# A minibinder against a bacterial NadR/Ttd14 AAA domain

The target is a bacterial NadR/Ttd14 AAA domain-containing protein, possibly just one domain of it. All structures and binding effects described here are computed, not measured.

Target: MVKRIAIVGSFSTGKTTLGNELARELELPLLPEVARQVVELGFKLDKDATPETETLIFLRQWHAEMTHPEFVGDRSLIDVIAYAGWVLEHQEFSKEHYLWEACLDIAQENLRTQYSHVFYLPIEFPIVLDGLRPDDPEFQADIDSRMKKILETYAVDHAELRGSVEERVSQARDLIS

Starting binder: SRERLELFYEILELLPELLSELSGSSGEFGENAFKNRPLRSMYDRVMRHMEEIQADLNGEEPREEH

This is the structural model for those sequences.
């Protein structure tokens, strides 16, 4: 079975740690950091993004997923749609976002079958304050809610993983086998 | 603006690569575009936007003098 694994969850839920551990144990590549590529081109991300920037991120993410037959992604198209939804609701752009609407049409056609396994990480623990991560529980919860809604809206099969990193790895391995 | 034009160039570079990957073979662009209507629509819109922005830049470059 071809393994195309997406880890879905808001920031500070342990996605990166789980992604690194799964990629190592399964001997699969981690997908490249699309967000870094876009920043290196001079575009702003997250709350400062635009619908056009989110379109570029979507297409680069989709291209990365298509050019790797097998992978682990601690980011996915689901992440892109979640953050773009926040951008569109919190910024007064034109209601006609034709390019982004095309991305959503692409998601409607492809997202349900894009990944072999989708692992959802709920918010279980307080944000760890290490000076590098935002202490923004409302934003964290908003993105989490958007990701859950996307999984439902696009009928994406997924499994929820809970507990320690070791417990989540064990659960994921059992489901992949 | 020029920043938007650069963004649209990046998008335009990806679209043929995405269509090629979706086909998995050497199918013709027109046939694959039919199966990928959102990508075809996006390609057409990006081309239109770039033409409009380019026209505006040619007329709106005061630091480069008209």
């Amino acid at each position: 079975m071809v393994k195309r694994i997406a880890i879905v969850g808001s920031f500070s839920t342990g996605k990166t740690t789980l992604g690194n551990e799964l990629a190592r144990e399964l001997e699969l590549p981690l997908l490249p950091e699309v967000a870094r590529q876009v920043v290196e081109l001079g575009f702003k991300l997250d709350k400062d993004a635009t619908p056009e920037t989110e379109t570029l991120i979507f297409l680069r993410q989709w291209h990365a997923e298509m050019t790797h037959p097998e992978f682990v992604g601690d980011r996915s198209l689901i992440d892109v749609i979640a953050y773009a939804g926040w951008v569109l609701e919190h910024q007064e752009f034109s209601k006609e976002h034709y390019l982004w609407e095309a991305c959503l049409d692409i998601a409607q056609e492809n997202l349900r079958t894009q990944y072999s396994h989708v692992f959802y990480l709920p918010i279980e623990f307080p944000i760890v304050l290490d000076g590098l991560r935002p202490d923004d529980p409302e934003f964290q919860a908003d993105i989490d809610s958007r990701m859950k809604k996307i999984l439902e809206t696009y009928a994406v099969d997924h499994a929820e993983l809970r507990g320690s990193v070791e417990e989540r790895v064990s659960q994921a391995r059992d489901l992949i086998s | 603006s020029r920043e938007r034009l650069e963004l649209f160039y990046e998008i335009l570079e990806l679209l043929p690569e995405l269509l090629s990957e979706l086909s998995g073979s050497s199918g013709e662009f027109g046939e694959n575009a039919f199966k990928n209507r959102p990508l075809r629509s996006m390609y057409d819109r990006v081309m239109r936007h770039m033409e409009e922005i380019q026209a505006d830049l040619n007329g709106e470059e005061p630091r480069e003098e008209h």

The 66-residue binder lays two helices against a largely helical site. In its first helix, L7, I11, L14 and L18 follow a strip of target running from F43 through L56 and L59 to M66, while R4 and E10 form salt bridges with target E52 and R60. Its second helix rests against target W62, Y98, L99, A102 and I106. Each mutant is compared with the template, the best design so far.

## L7I/I11V/E21D

Binder L7 touches target F43, E52 and T53; I11 touches T55 and L56; E21 touches M66 and T67. This variant is predicted to bind far worse, with no reliable placement on the target. The edits are conservative, but reshaping or shortening three contact residues at once may loosen the fit.

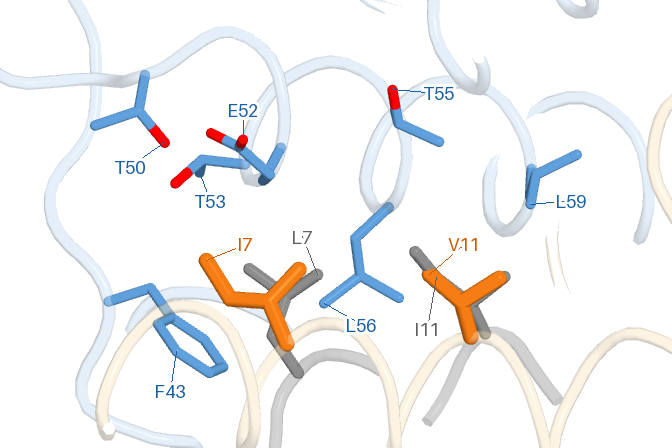
L7I and I11V near target F43, T55 and L56, with old side chains gray, new ones orange and target residues blue. The close-ups each come from a single predicted structure, whose polar contacts are dashed; a bond that most other predictions lack is treated as absent in the text.

## R4P/L14A/L22Y

Binder R4 pairs with target E52, L14 meets L59, R60 and H63, and L22 meets W62 and M66. The sequence containing these edits is modelled as binding much more loosely, and its position is uncertain. Alanine probably leaves a gap, and proline may disturb the helix.

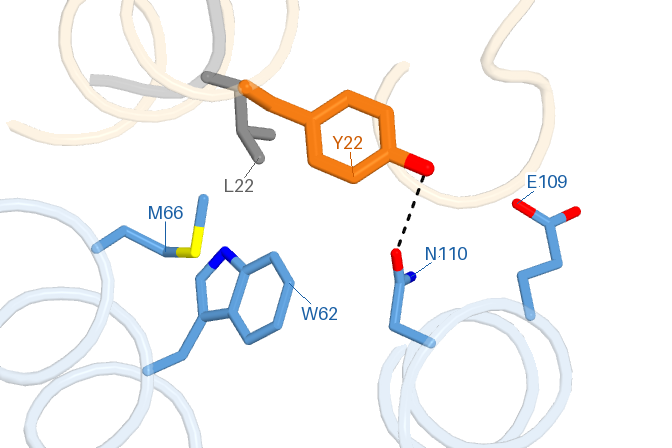
L22Y near target W62 and M66.

## L7V/I11L/L14F

These three binder residues cover the target strip from F43 to H63. Together the changes decrease predicted affinity, and no dependable complex emerges. All remain hydrophobic, which suggests that shape matters here too.

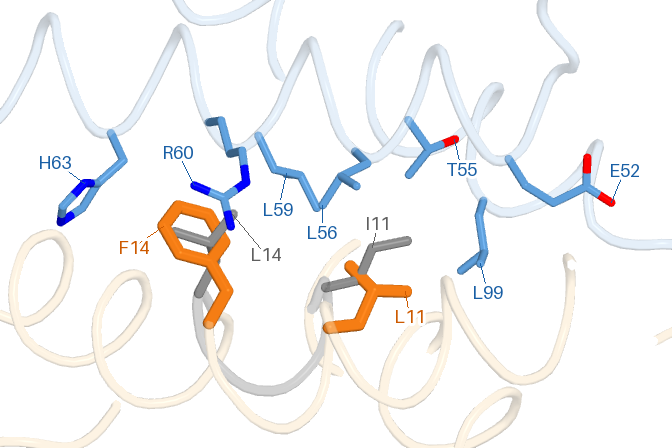
L14F and I11L near target T55, L56, L59 and H63.

## E10H/L14V/G27D

Binder E10 lies against target L41 and L56 and pairs with R60. L14 contacts target L59, R60 and H63, while loop residue G27 has no steady partner. What these edits do to predicted binding is strengthen it, and the mutant becomes the template.

H10 gives up the salt bridge but adds target F43 to L41 and L56. V14 keeps leucine's partners, and D27 stays off the target. Binder E6 and L15 gain contacts with target F43 and L59. A ring may suit the nonpolar patch better than a carboxylate, though no edit is isolated.

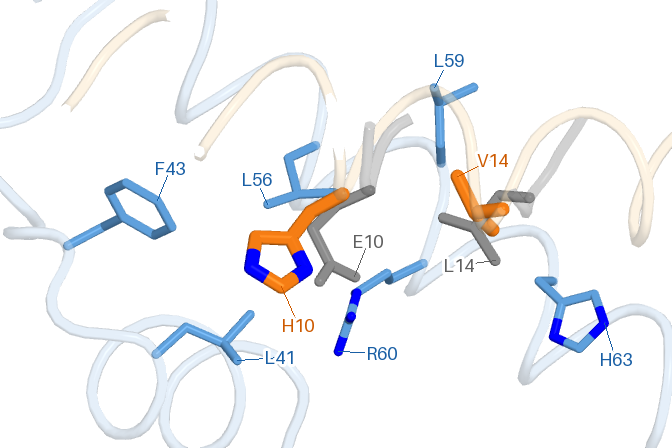
E10H and L14V near target L41, F43, L56 and L59.

## E3A/L18M/L22T

Binder E3 grazes target F43, L18 sits among L59, W62, H63 and M66, and L22 lies by W62 and M66. The variant is expected to bind far worse and finds no convincing pose. Flexible methionine and small, polar threonine may cover this hydrophobic patch poorly.

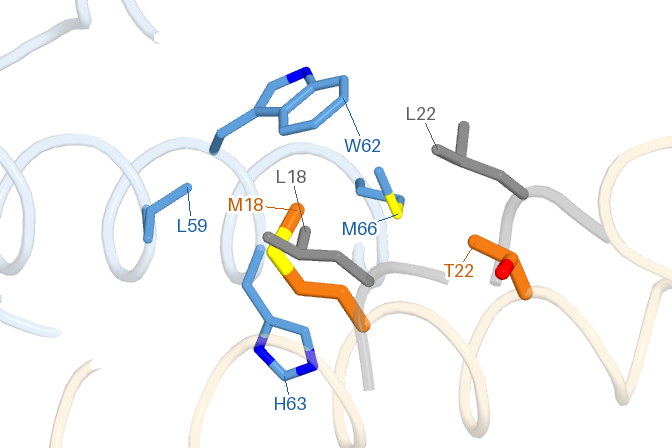
L18M and L22T near target L59, W62, H63 and M66.

## K35L/R40Q/R45L

Binder K35 touches target W62 and hydrogen-bonds to N110, R40 has no regular contact, and R45 leans on Y98. The edited sequence binds with roughly unchanged tightness in the prediction, and the template stays. L35 and Q40 make no steady contact, while L45 reaches target Y98 and L99. Either the lost hydrogen bond matters little or the new packing offsets it.

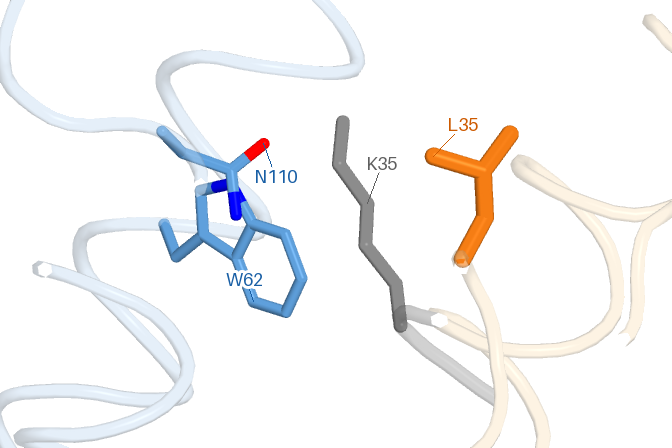
K35L near target W62 and N110.

## F8M/L18Y/F34K

Binder F8 contacts target E52 and L99, L18 occupies the patch around W62, and F34 contacts E109. These changes sharply decrease computed affinity, leaving the binding mode unresolved. Tyrosine may be too bulky for position 18, although two aromatic contact residues are replaced alongside it.

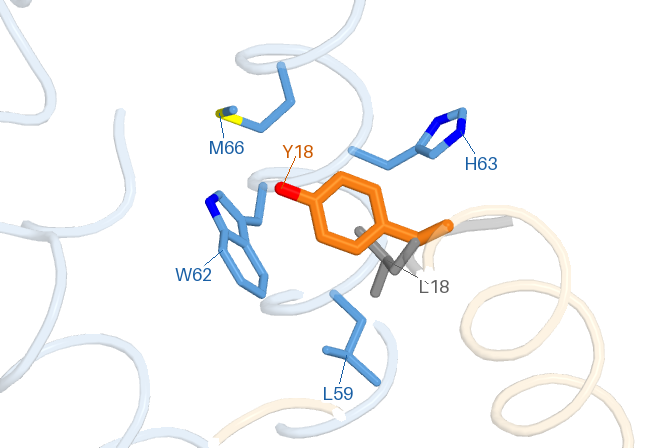
L18Y near target L59, W62, H63 and M66.

## I11F/E21F/L39V

Binder I11 rests on target T55 and L56, E21 on M66 and T67, and L39 on W62 and I106. The predicted effect is to weaken binding.

F11 reaches additionally to target L59 and L99, F21 keeps only M66, and V39 keeps both partners. However, binder E6, L7 and F8 lose target F43, T53 and E52, respectively. The larger ring at 11 may lever the start of the helix away, at a cost that new contacts do not repay.

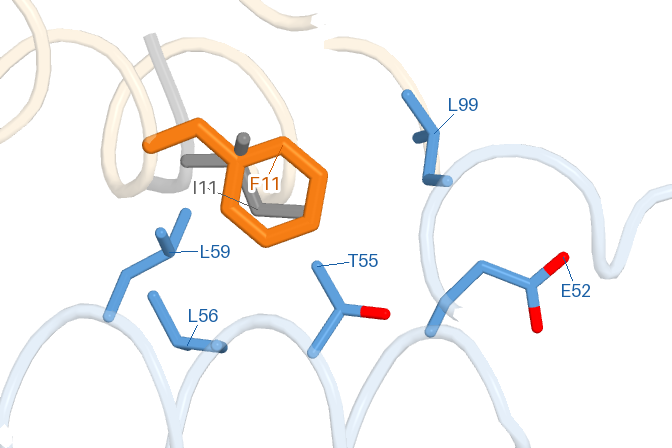
I11F near target T55, L56, L59 and L99.

## E6L/H10G/E17H

Binder E6 touches target F43, H10 covers L41, F43 and L56, and E17 hydrogen-bonds to H63. The variant is predicted to bind much worse. L6 retains target F43, but G10 only brushes L56 and R60, and H17 scarcely reaches H63. Binder R4 also loses its salt bridge to target E52. Glycine probably both uncovers the nonpolar patch and destabilizes the helix.

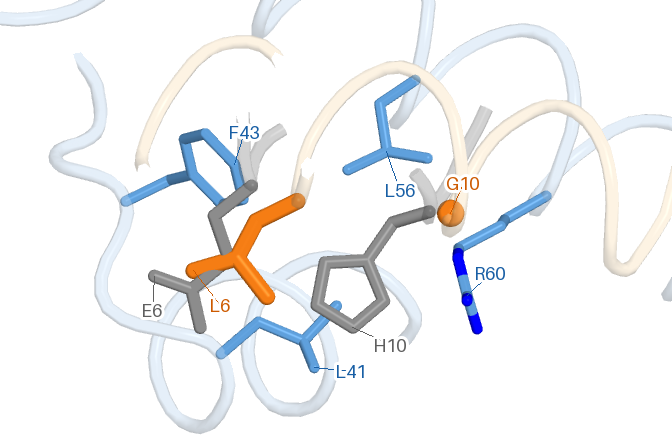
H10G and E6L near target L41, F43 and L56.

## L18I/P38K/H49F

Binder L18 meets target L59, W62, H63 and M66, P38 touches I106, and H49 hydrogen-bonds to Y98. The sequence with these edits is computed to bind far more tightly and becomes the template.

I18 keeps all four partners. K38 lies along target A102, D105 and I106 and forms a salt bridge with D105, while F49 settles on L99. Binder S41 now supplies a hydrogen bond to target Y98. Charge pairing, removal of a helical proline and nonpolar packing may all contribute, but their shares cannot be separated.

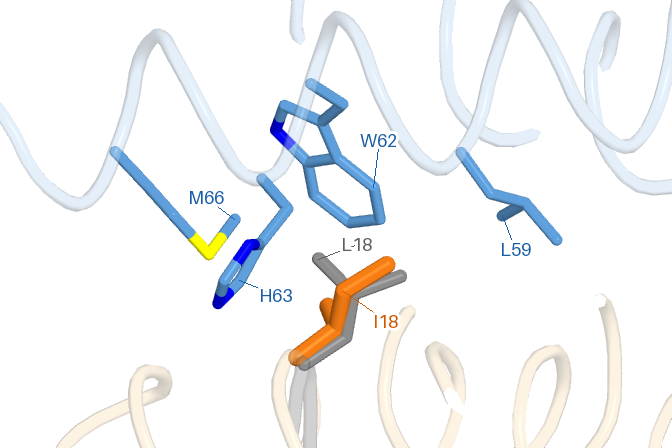
L18I near target L59, W62, H63 and M66.

## E31N/L39F/R45L

Binder E31 has no steady partner, L39 sits against target W62 and I106, and R45 against Y98 and L99. These changes greatly decrease predicted affinity, and no trustworthy pose results. R45L was tolerated in a mutant of the previous template, so crowding by F39 is a plausible cause, though R45 may matter more now.

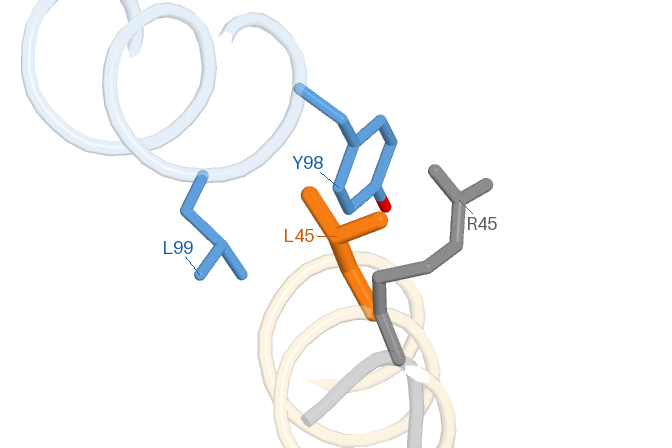
R45L near target Y98 and L99, with the mutant laid onto the template's pose.

## I11Y/S41V/E65W

Binder I11 contacts target T55 and L56, S41 hydrogen-bonds to Y98, and E65 makes no lasting contact. What the edits do to modelled binding is weaken it severely, leaving the placement uncertain. Tyrosine may overfill position 11, as phenylalanine seemed to, and valine lacks serine's hydroxyl.

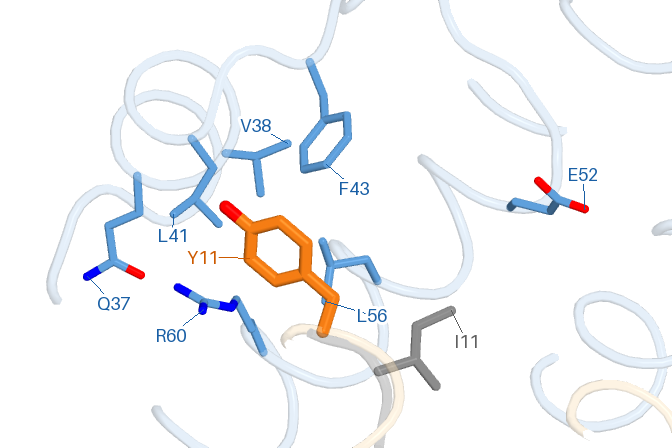
I11Y near target L41, F43 and L56, with the mutant laid onto the template's pose.

## R4T/K35L/V46N

Binder R4 pairs with target E52 and E96, K35 touches W62 and hydrogen-bonds to N110, and V46 touches L99. The variant is expected to bind about equally, so the template is kept. T4 loses both salt bridges, L35 lies against target W62, I106 and N110, and N46 retains L99. The lost polar links may contribute little, or leucine's packing may compensate.

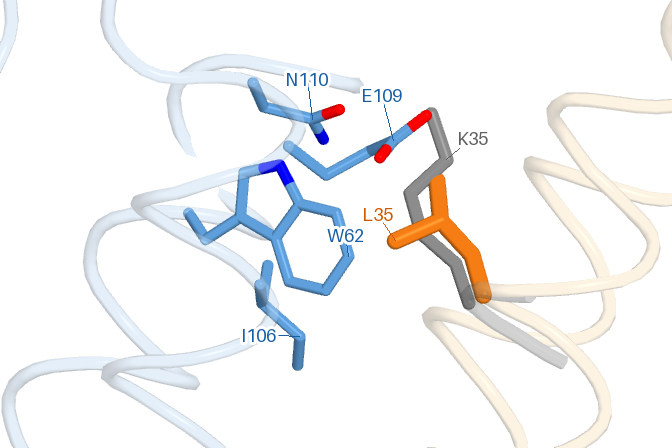
K35L near target W62, I106 and N110.

## V14P/I18T/F34L

Binder V14 and I18 together cover target L59, R60, W62, H63 and M66, while F34 touches D105 and E109. The edited sequence is predicted to bind far more loosely, without a well-defined pose. Proline probably distorts the helix, and threonine brings a hydroxyl to a largely hydrophobic patch.

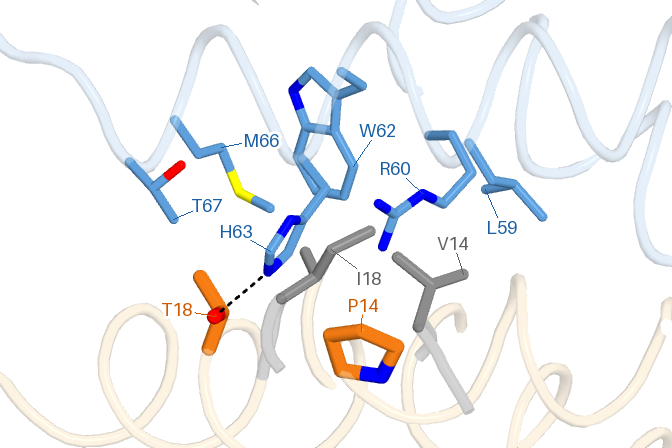
I18T and V14P near target L59, W62, H63 and M66.

## E6K/F8L/S41D

Binder E6 touches target F43, F8 touches E52 and L99, and S41 hydrogen-bonds to Y98. These changes hardly alter computed affinity and are not carried forward. K6 keeps target F43 and adds a hydrogen bond to the backbone of L41. L8 only skims its partners, and D41 loses contact. Small gains and losses may cancel.

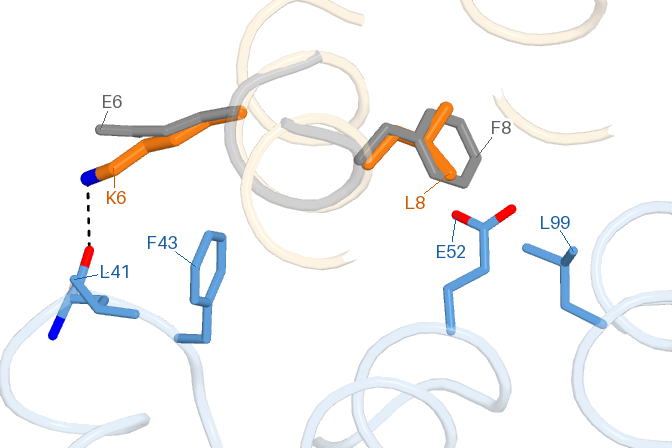
F8L and E6K near target L41, F43, E52 and L99.

## The final design

The best design carries E10H/L14V/G27D and L18I/P38K/H49F. It is predicted to bind far better than the start, with a confidently modelled interface.

Final binder: SRERLELFYHILEVLPEILSELSGSSDEFGENAFKNRKLRSMYDRVMRFMEEIQADLNGEEPREEH

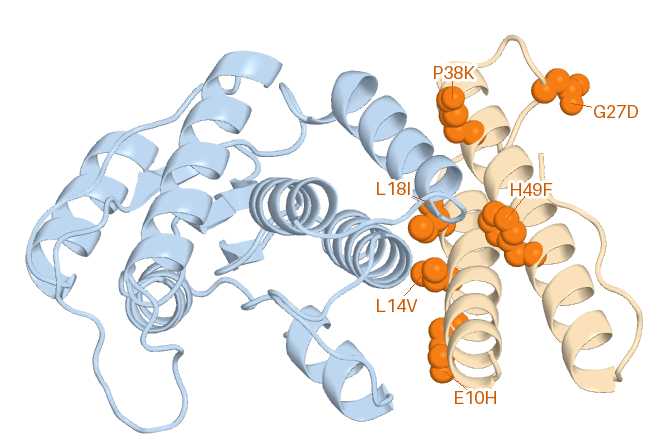
The final complex, with the target pale blue, the binder pale orange and side chains that differ from the start shown as orange spheres.

## What this target wants

The predictions favor medium-sized aliphatic side chains along the target strip from F43 to M66: leucine at binder position 7, isoleucine at 11 and 18, and valine at 14. They also favor histidine at 10, over target L41, F43 and L56. On the second helix, they favor lysine at 38 opposite target D105, leucine at 39 against W62 and I106, and phenylalanine at 49 on L99. Binder positions 4, 6, 35 and 46 appear more forgiving.

Mutants fare worse in the predictions when they carry aromatic rings at binder positions 11, 14, 18 or 39, glycine at 10, alanine or proline at 14, or methionine or threonine at 18. Because every mutant combines edits, each preference remains an inference.